The target is sirohydrochlorin cobaltochelatase from Alteromonadaceae.

Target sequence: MKALLVVAHGSRRPQSNQEVVELAKQLAEKLSHYSQVHAAFLELVEPTIPQQIERCYQAGAKQITLYPHFLAAGTHVVNDLPRIIEQATNEHPDLTIELLPHLGGFDGLAEYISQAL

Starting nanobody, numbered sequentially along the chain: QVQLVETGGGLVQPGGSLRLSCTASGFTISSYNMNWVRQAPGKGLEWLSGIFAHGGFDSYADSVKGRFTISRDNAKNTLYLQMNSLQPDDTAVYFCARSGGGFWSRNPDAFDYWGQGTQVTVSS

The predicted pose of the binder on its target:
Amino acid sequence: MKALLVVAHGSRRPQSNQEVVELAKQLAEKLSHYSQVHAAFLELVEPTIPQQIERCYQAGAKQITLYPHFLAAGTHVVNDLPRIIEQATNEHPDLTIELLPHLGGFDGLAEYISQAL
Amino acid sequence: QVQLVETGGGLVQPGGSLRLSCTASGFTISSYNMNWVRQAPGKGLEWLSGIFAHGGFDSYADSVKGRFTISRDNAKNTLYLQMNSLQPDDTAVYFCARSGGGFWSRNPDAFDYWGQGTQVTVSS
Repeated sequence: MKALLVVAHGSRRPQSNQEVVELAKQLAEKLSHYSQVHAAFLELVEPTIPQQIERCYQAGAKQITLYPHFLAAGTHVVNDLPRIIEQATNEHPDLTIELLPHLGGFDGLAEYISQAL
Repeated sequence: QVQLVETGGGLVQPGGSLRLSCTASGFTISSYNMNWVRQAPGKGLEWLSGIFAHGGFDSYADSVKGRFTISRDNAKNTLYLQMNSLQPDDTAVYFCARSGGGFWSRNPDAFDYWGQGTQVTVSS
């Protein structure tokens, strides 16, 4: 059983967080190979990334994919997410977690944007 | 063709040091989570250390933390394991292994390509 987490920084502005939740809903409808697709937040807002990993694991997910919905690879992407992943897999030895490239690191992003200009 | 080749094993006295190398071909080593695993005589596989793709965040099993250091040289497409304060219990065949897909796991069942292994013997 596989889960996908759409990961964002978290914001005091609820509309920003709701955009991430809505993206997760849309991905759930488009992707048939994930049994769970949820938003998760690094700071400021629940559910946090560790909370969402734990919830998915307790619901039977042995594989979790983290998609960092960030424009740039800052310290959070390079350090914080790997630390969270490492801690979760230490606590649950049968859990595997994939960290995808962040949004700004996807191939084809420039091409997609150019089509709107 | 994906290939991993370990070198640097050998005989060393207790308290000694050894550096293992793992040269990768057929893929870019920095694009994958990479691991060191050992198998002592008559025992199962023991995950020792791993390093995350790109950023280089690393992790260690409690049994080797503080004594072993994982690193990689992206220009040489090579993974290293520096082993210090070696003891007879460290005697094993040492493997480098690539994590399947982009996944992070300590479980060797999640690794898709393995080197042939290099023997490390710690003995007086």

All structures and binding outcomes here come from computed predictions, not measurements.

The first mutant changes binder arginine 106 to serine in CDR3. The arginine forms a salt bridge with target Glu86 and rests against Asn90, with which it shares a hydrogen bond. The mutant is predicted to bind far more weakly than its parent, the starting design. No reliable pose emerges, and serine is probably too short to reach these helix residues.

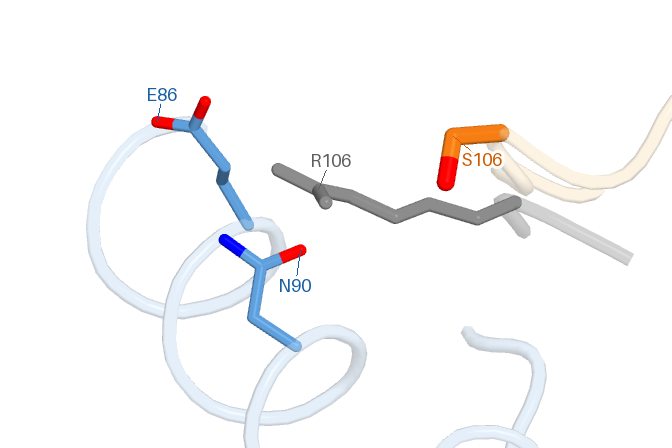
Arginine 106 to serine beside target Glu86 and Asn90, with the old side chain gray, the new one orange and target residues blue. Each close-up shows one of several predicted models, with close polar atoms joined by dashes; the description keeps to bonds found in a majority of the models.

Tryptophan 104 to tyrosine alters a CDR3 residue that lies against target Ile85, Glu86 and Thr89, hydrogen-bonds to Thr89 and pairs its backbone with Ile97. The modelled interface deteriorates sharply, so the parent stays. The mutant cannot be placed with confidence. Tyrosine's smaller ring may fail to fill the space between the target's helix and strand.

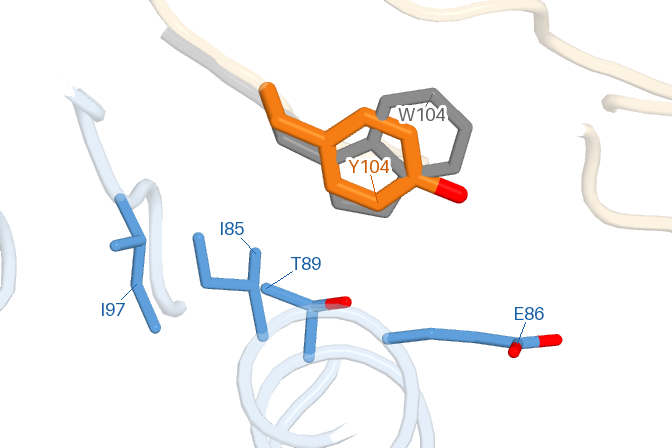
Tryptophan 104 to tyrosine, with target Ile85, Glu86, Thr89 and Ile97.

In CDR2, glycine 55 to serine adds a side chain where the binder only grazes target Val78. The result is a predicted gain, and this mutant becomes the parent. Ser55 sits against Val78, suggesting that it fills a small gap at the edge of the site.

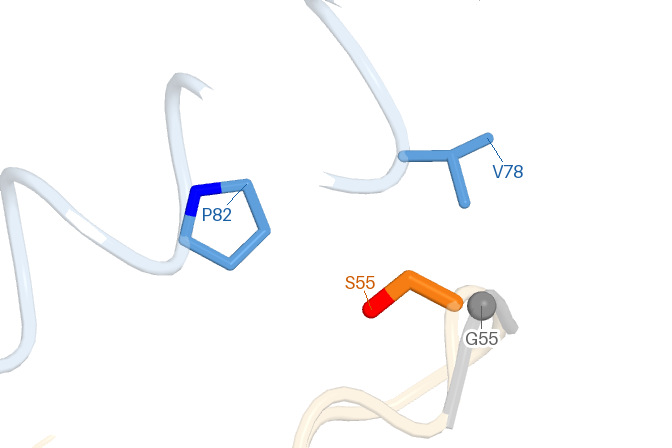
Glycine 55 to serine, near target Val78 and Pro82.

Phenylalanine 103 to histidine replaces a CDR3 ring that contacts target Gln63, Thr96, Ile97 and Glu98. The modelled interface improves, and the substitution joins Ser55 in the parent. His103 touches just Thr96 and Glu98, but binder Gly102 gains a backbone hydrogen bond with target Leu99, and binder Ser105 a hydrogen bond to Thr96. Binder Arg106 loses its salt bridge to Glu86. A smaller, more polar ring may suit this polar strand surface and let the loop settle along it.

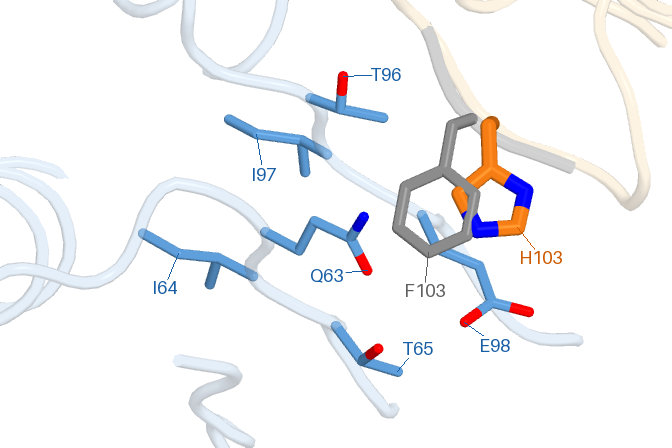
Phenylalanine 103 to histidine, with target residues including Gln63, Thr96, Ile97 and Glu98.

Serine 55 to tryptophan enlarges a binder residue that, in the current parent, only brushes target Val78 and Pro82. This mutant is predicted to bind more weakly, and serine stays. Trp55 does lean on Val78, so the contacts alone do not explain the loss. The position may simply prefer a small side chain.

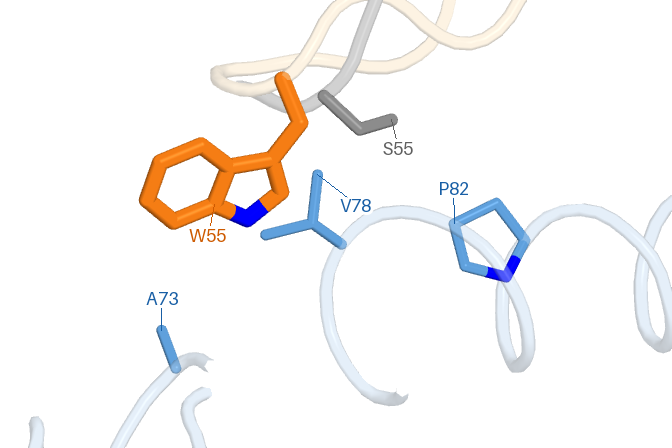
Serine 55 to tryptophan, near target Ala73, Val78 and Pro82.

Glycine 102 to asparagine changes the CDR3 residue whose backbone bonds with target Leu99. Predicted binding is essentially unchanged, and the parent keeps glycine. Asn102 makes the same hydrogen bond, presumably because backbone pairing depends little on this side chain.

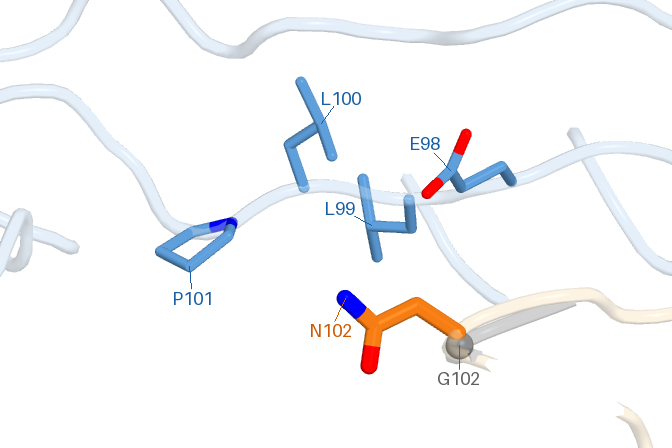
Glycine 102 to asparagine, alongside target Glu98, Leu99, Leu100 and Pro101.

Tryptophan 104 to leucine removes the binder ring that contacts target Ile85 and hydrogen-bonds to Thr89, at a position whose backbone pairs with Ile97. A large predicted loss follows, and tryptophan is retained. There is no dependable pose to inspect, but hydrophobicity alone seems insufficient: leucine lacks both the broad face and the NH donor of the indole.

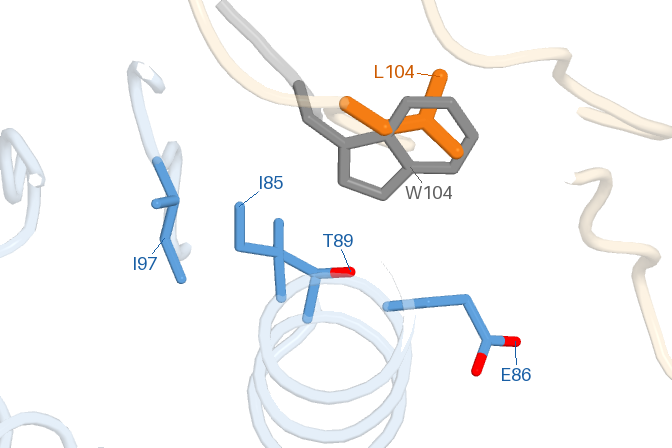
Tryptophan 104 to leucine, overlaid on the parent's pose, with target Ile85, Glu86, Thr89 and Ile97.

Serine 105 to glutamate lengthens and charges a CDR3 residue that nestles against target Thr96 and hydrogen-bonds to it. The mutant is predicted to bind much more weakly and is set aside. Its placement is uncertain. Glutamate may be too large for a spot so close to the strand, and its charge could be costly to bury.

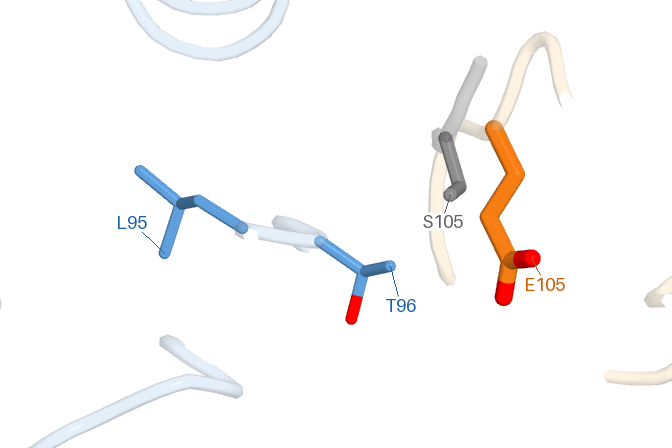
Serine 105 to glutamate, beside target Leu95 and Thr96.

Phenylalanine 52 to isoleucine replaces the CDR2 ring that covers Pro82 and Ile85 on the target helix. The modelled interface deteriorates greatly, leaving the parent as it is. No trustworthy pose results. A shorter, branched side chain probably cannot cover this hydrophobic patch as a flat ring does.

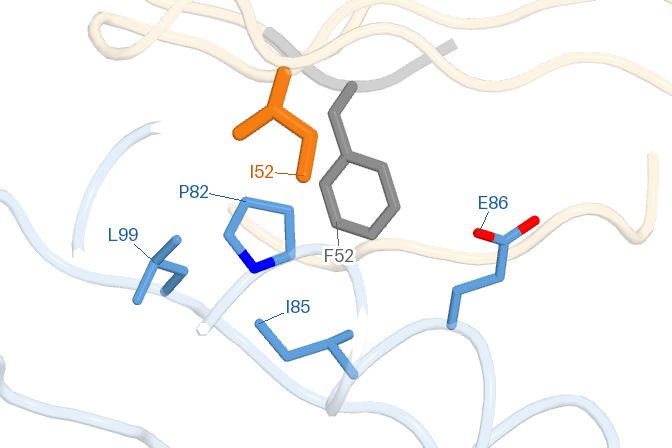
Phenylalanine 52 to isoleucine, with target Pro82, Ile85, Glu86 and Leu99.

Tryptophan 104 to tyrosine is now made in the parent carrying Ser55 and His103, where the tryptophan contacts target Ile85 and bonds with Thr89 and the Ile97 backbone. Again the predicted loss is large, and tryptophan stays. This time there is a pose: Tyr104 touches Ile85, Glu86 and Thr89 and keeps the backbone pairing, but lacks the hydrogen bond to Thr89. Binder Arg106 regains its salt bridge to Glu86, while binder Ser59 loses its hydrogen bond there. The indole's particular shape and donor position appear to matter.

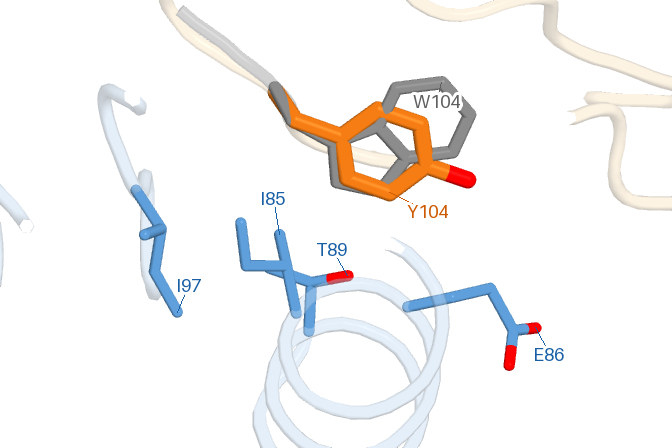
Tryptophan 104 to tyrosine in this parent, with target Ile85, Glu86, Thr89 and Ile97.

Serine 105 to aspartate puts a short acid in place of the binder's hydrogen-bond partner for target Thr96. The modelled interface deteriorates severely, and the substitution is dropped. The pose is unreliable, as with glutamate, suggesting that even the shorter carboxylate fits poorly against the strand.

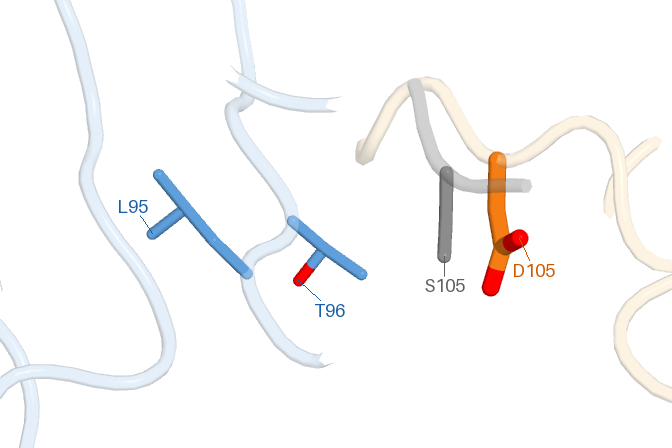
Serine 105 to aspartate, beside target Leu95 and Thr96.

Glycine 101 to proline affects a CDR3 position in only marginal contact with target Glu98. The mutant is predicted to bind more tightly and becomes the parent. Pro101 still just skims Glu98, while binder Phe52 gains contact with target Glu86. The proline's own contacts do not explain the gain; it may stiffen the loop in a shape suited to binding.

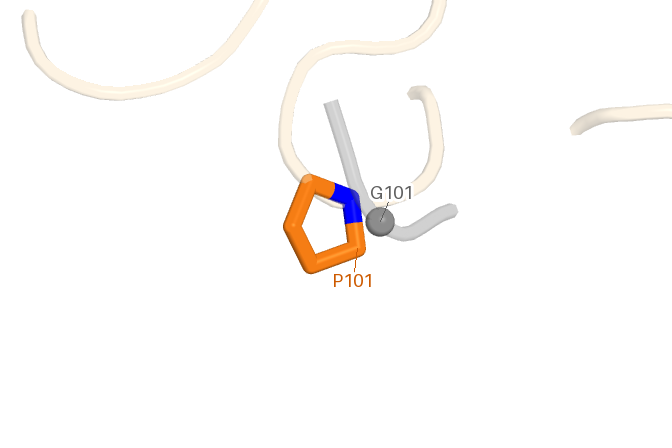
Glycine 101 to proline, with no target residue close enough to be drawn.

Serine 105 to leucine swaps the small polar binder residue bonded to target Thr96 for a hydrophobic one. This brings a large predicted loss, so serine remains. The model finds no convincing placement. Since neutral leucine fares badly just as the acids do, added bulk or the missing hydroxyl is a likelier common cause than charge.

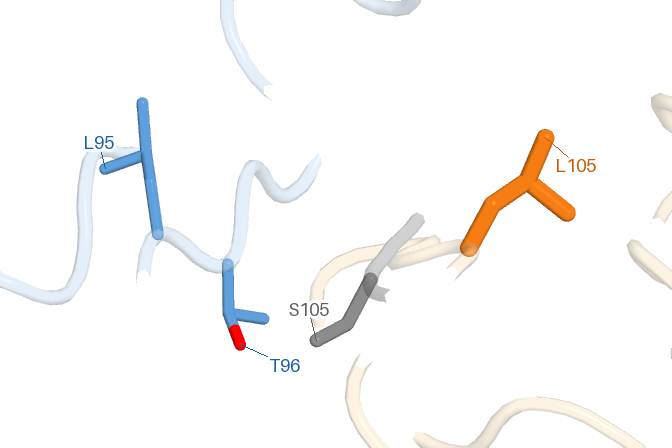
Serine 105 to leucine, overlaid on the parent's pose, with target Leu95 and Thr96.

Phenylalanine 52 to alanine removes the binder ring now lying across target Pro82, Ile85 and Glu86. The mutant is predicted to bind far more weakly and is not kept. It has no well-defined pose, plausibly because a methyl group leaves the helix patch uncovered.

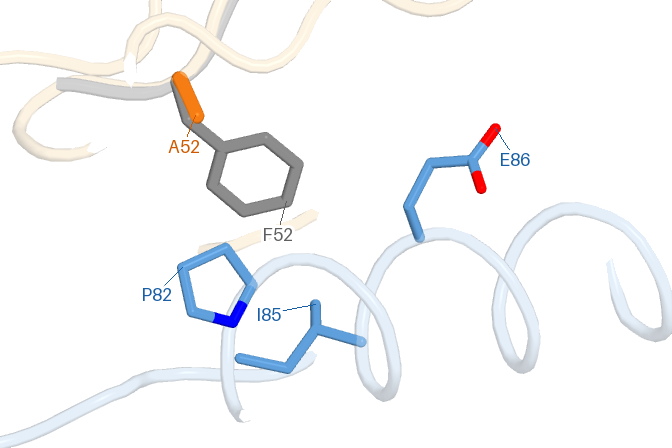
Phenylalanine 52 to alanine, overlaid on the parent's pose, with target Pro82, Ile85 and Glu86.

Serine 59 to aspartate changes a CDR2 residue that touches and hydrogen-bonds to target Glu86. The modelled interface deteriorates markedly, and the parent stands. No pose is reliable, but the likely cause is that a hydrogen-bond donor gives way to a negative charge that repels Glu86.

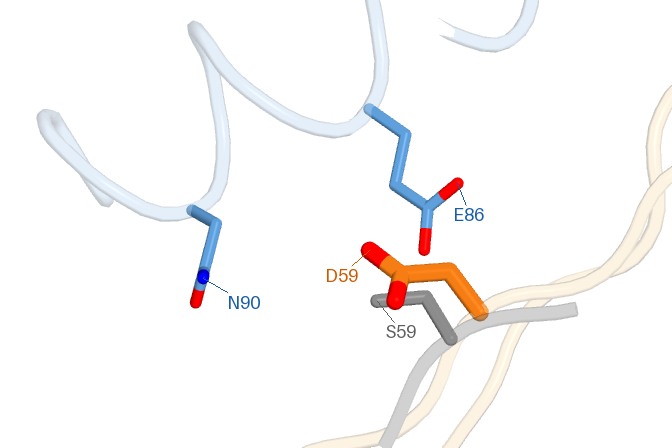
Serine 59 to aspartate, near target Glu86 and Asn90.

Phenylalanine 52 to asparagine puts a polar amide where the binder's ring meets target Pro82, Ile85 and Glu86. The predicted loss is large, and phenylalanine stays. The pose shifts, leaving Asn52 against Glu86 alone. Binder His54 now touches Pro82, and both it and Ser55 form hydrogen bonds to Glu86 that involve backbone atoms. However, binder Phe57 leaves target Arg83 and Glu86, and Ser59 loses its bond to Glu86. The Phe52 ring probably helps hold CDR2 in register on the helix.

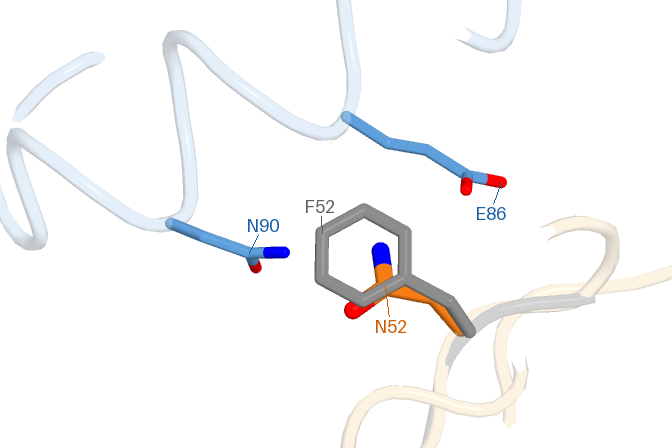
Phenylalanine 52 to asparagine, with the parent overlaid on the new pose beside target Glu86 and Asn90.

The best design combines glycine 55 to serine, glycine 101 to proline and phenylalanine 103 to histidine. It is predicted to bind far more tightly than the starting nanobody, with a confidently modelled interface.

Final sequence: QVQLVETGGGLVQPGGSLRLSCTASGFTISSYNMNWVRQAPGKGLEWLSGIFAHSGFDSYADSVKGRFTISRDNAKNTLYLQMNSLQPDDTAVYFCARSGPGHWSRNPDAFDYWGQGTQVTVSS

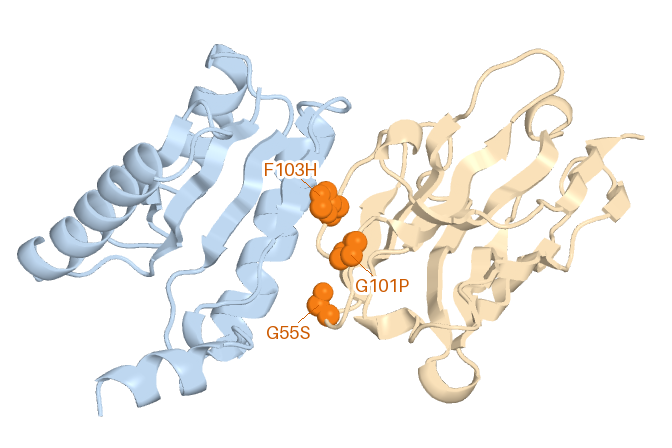
The whole final complex, with the target pale blue, the binder pale orange and side chains that differ from the start as orange spheres.

The predictions favor a binder that spans the target's Pro82 to Asn90 helix and its Thr96 to Leu99 strand. Against the helix, they favor an aromatic ring at binder position 52, a neutral hydrogen-bond donor at 59 for Glu86, and a long arginine at 106 reaching Asn90, whose salt bridge appears dispensable. Binder Phe57 also contacts this helix, though it is never varied. Trp104 links helix and strand, bonding to target Thr89 and Ile97.

Along the strand, the favored binder has backbone pairing at 102, where glycine or asparagine serves, histidine over phenylalanine at 103, and a small serine at 105 for target Thr96. At the margins, proline at 101 and serine at 55 are preferred to glycine. The predictions argue against shrinking Phe52, Trp104 or Arg106, enlarging Ser105, putting tryptophan at 55, or placing an acid at 59 opposite target Glu86.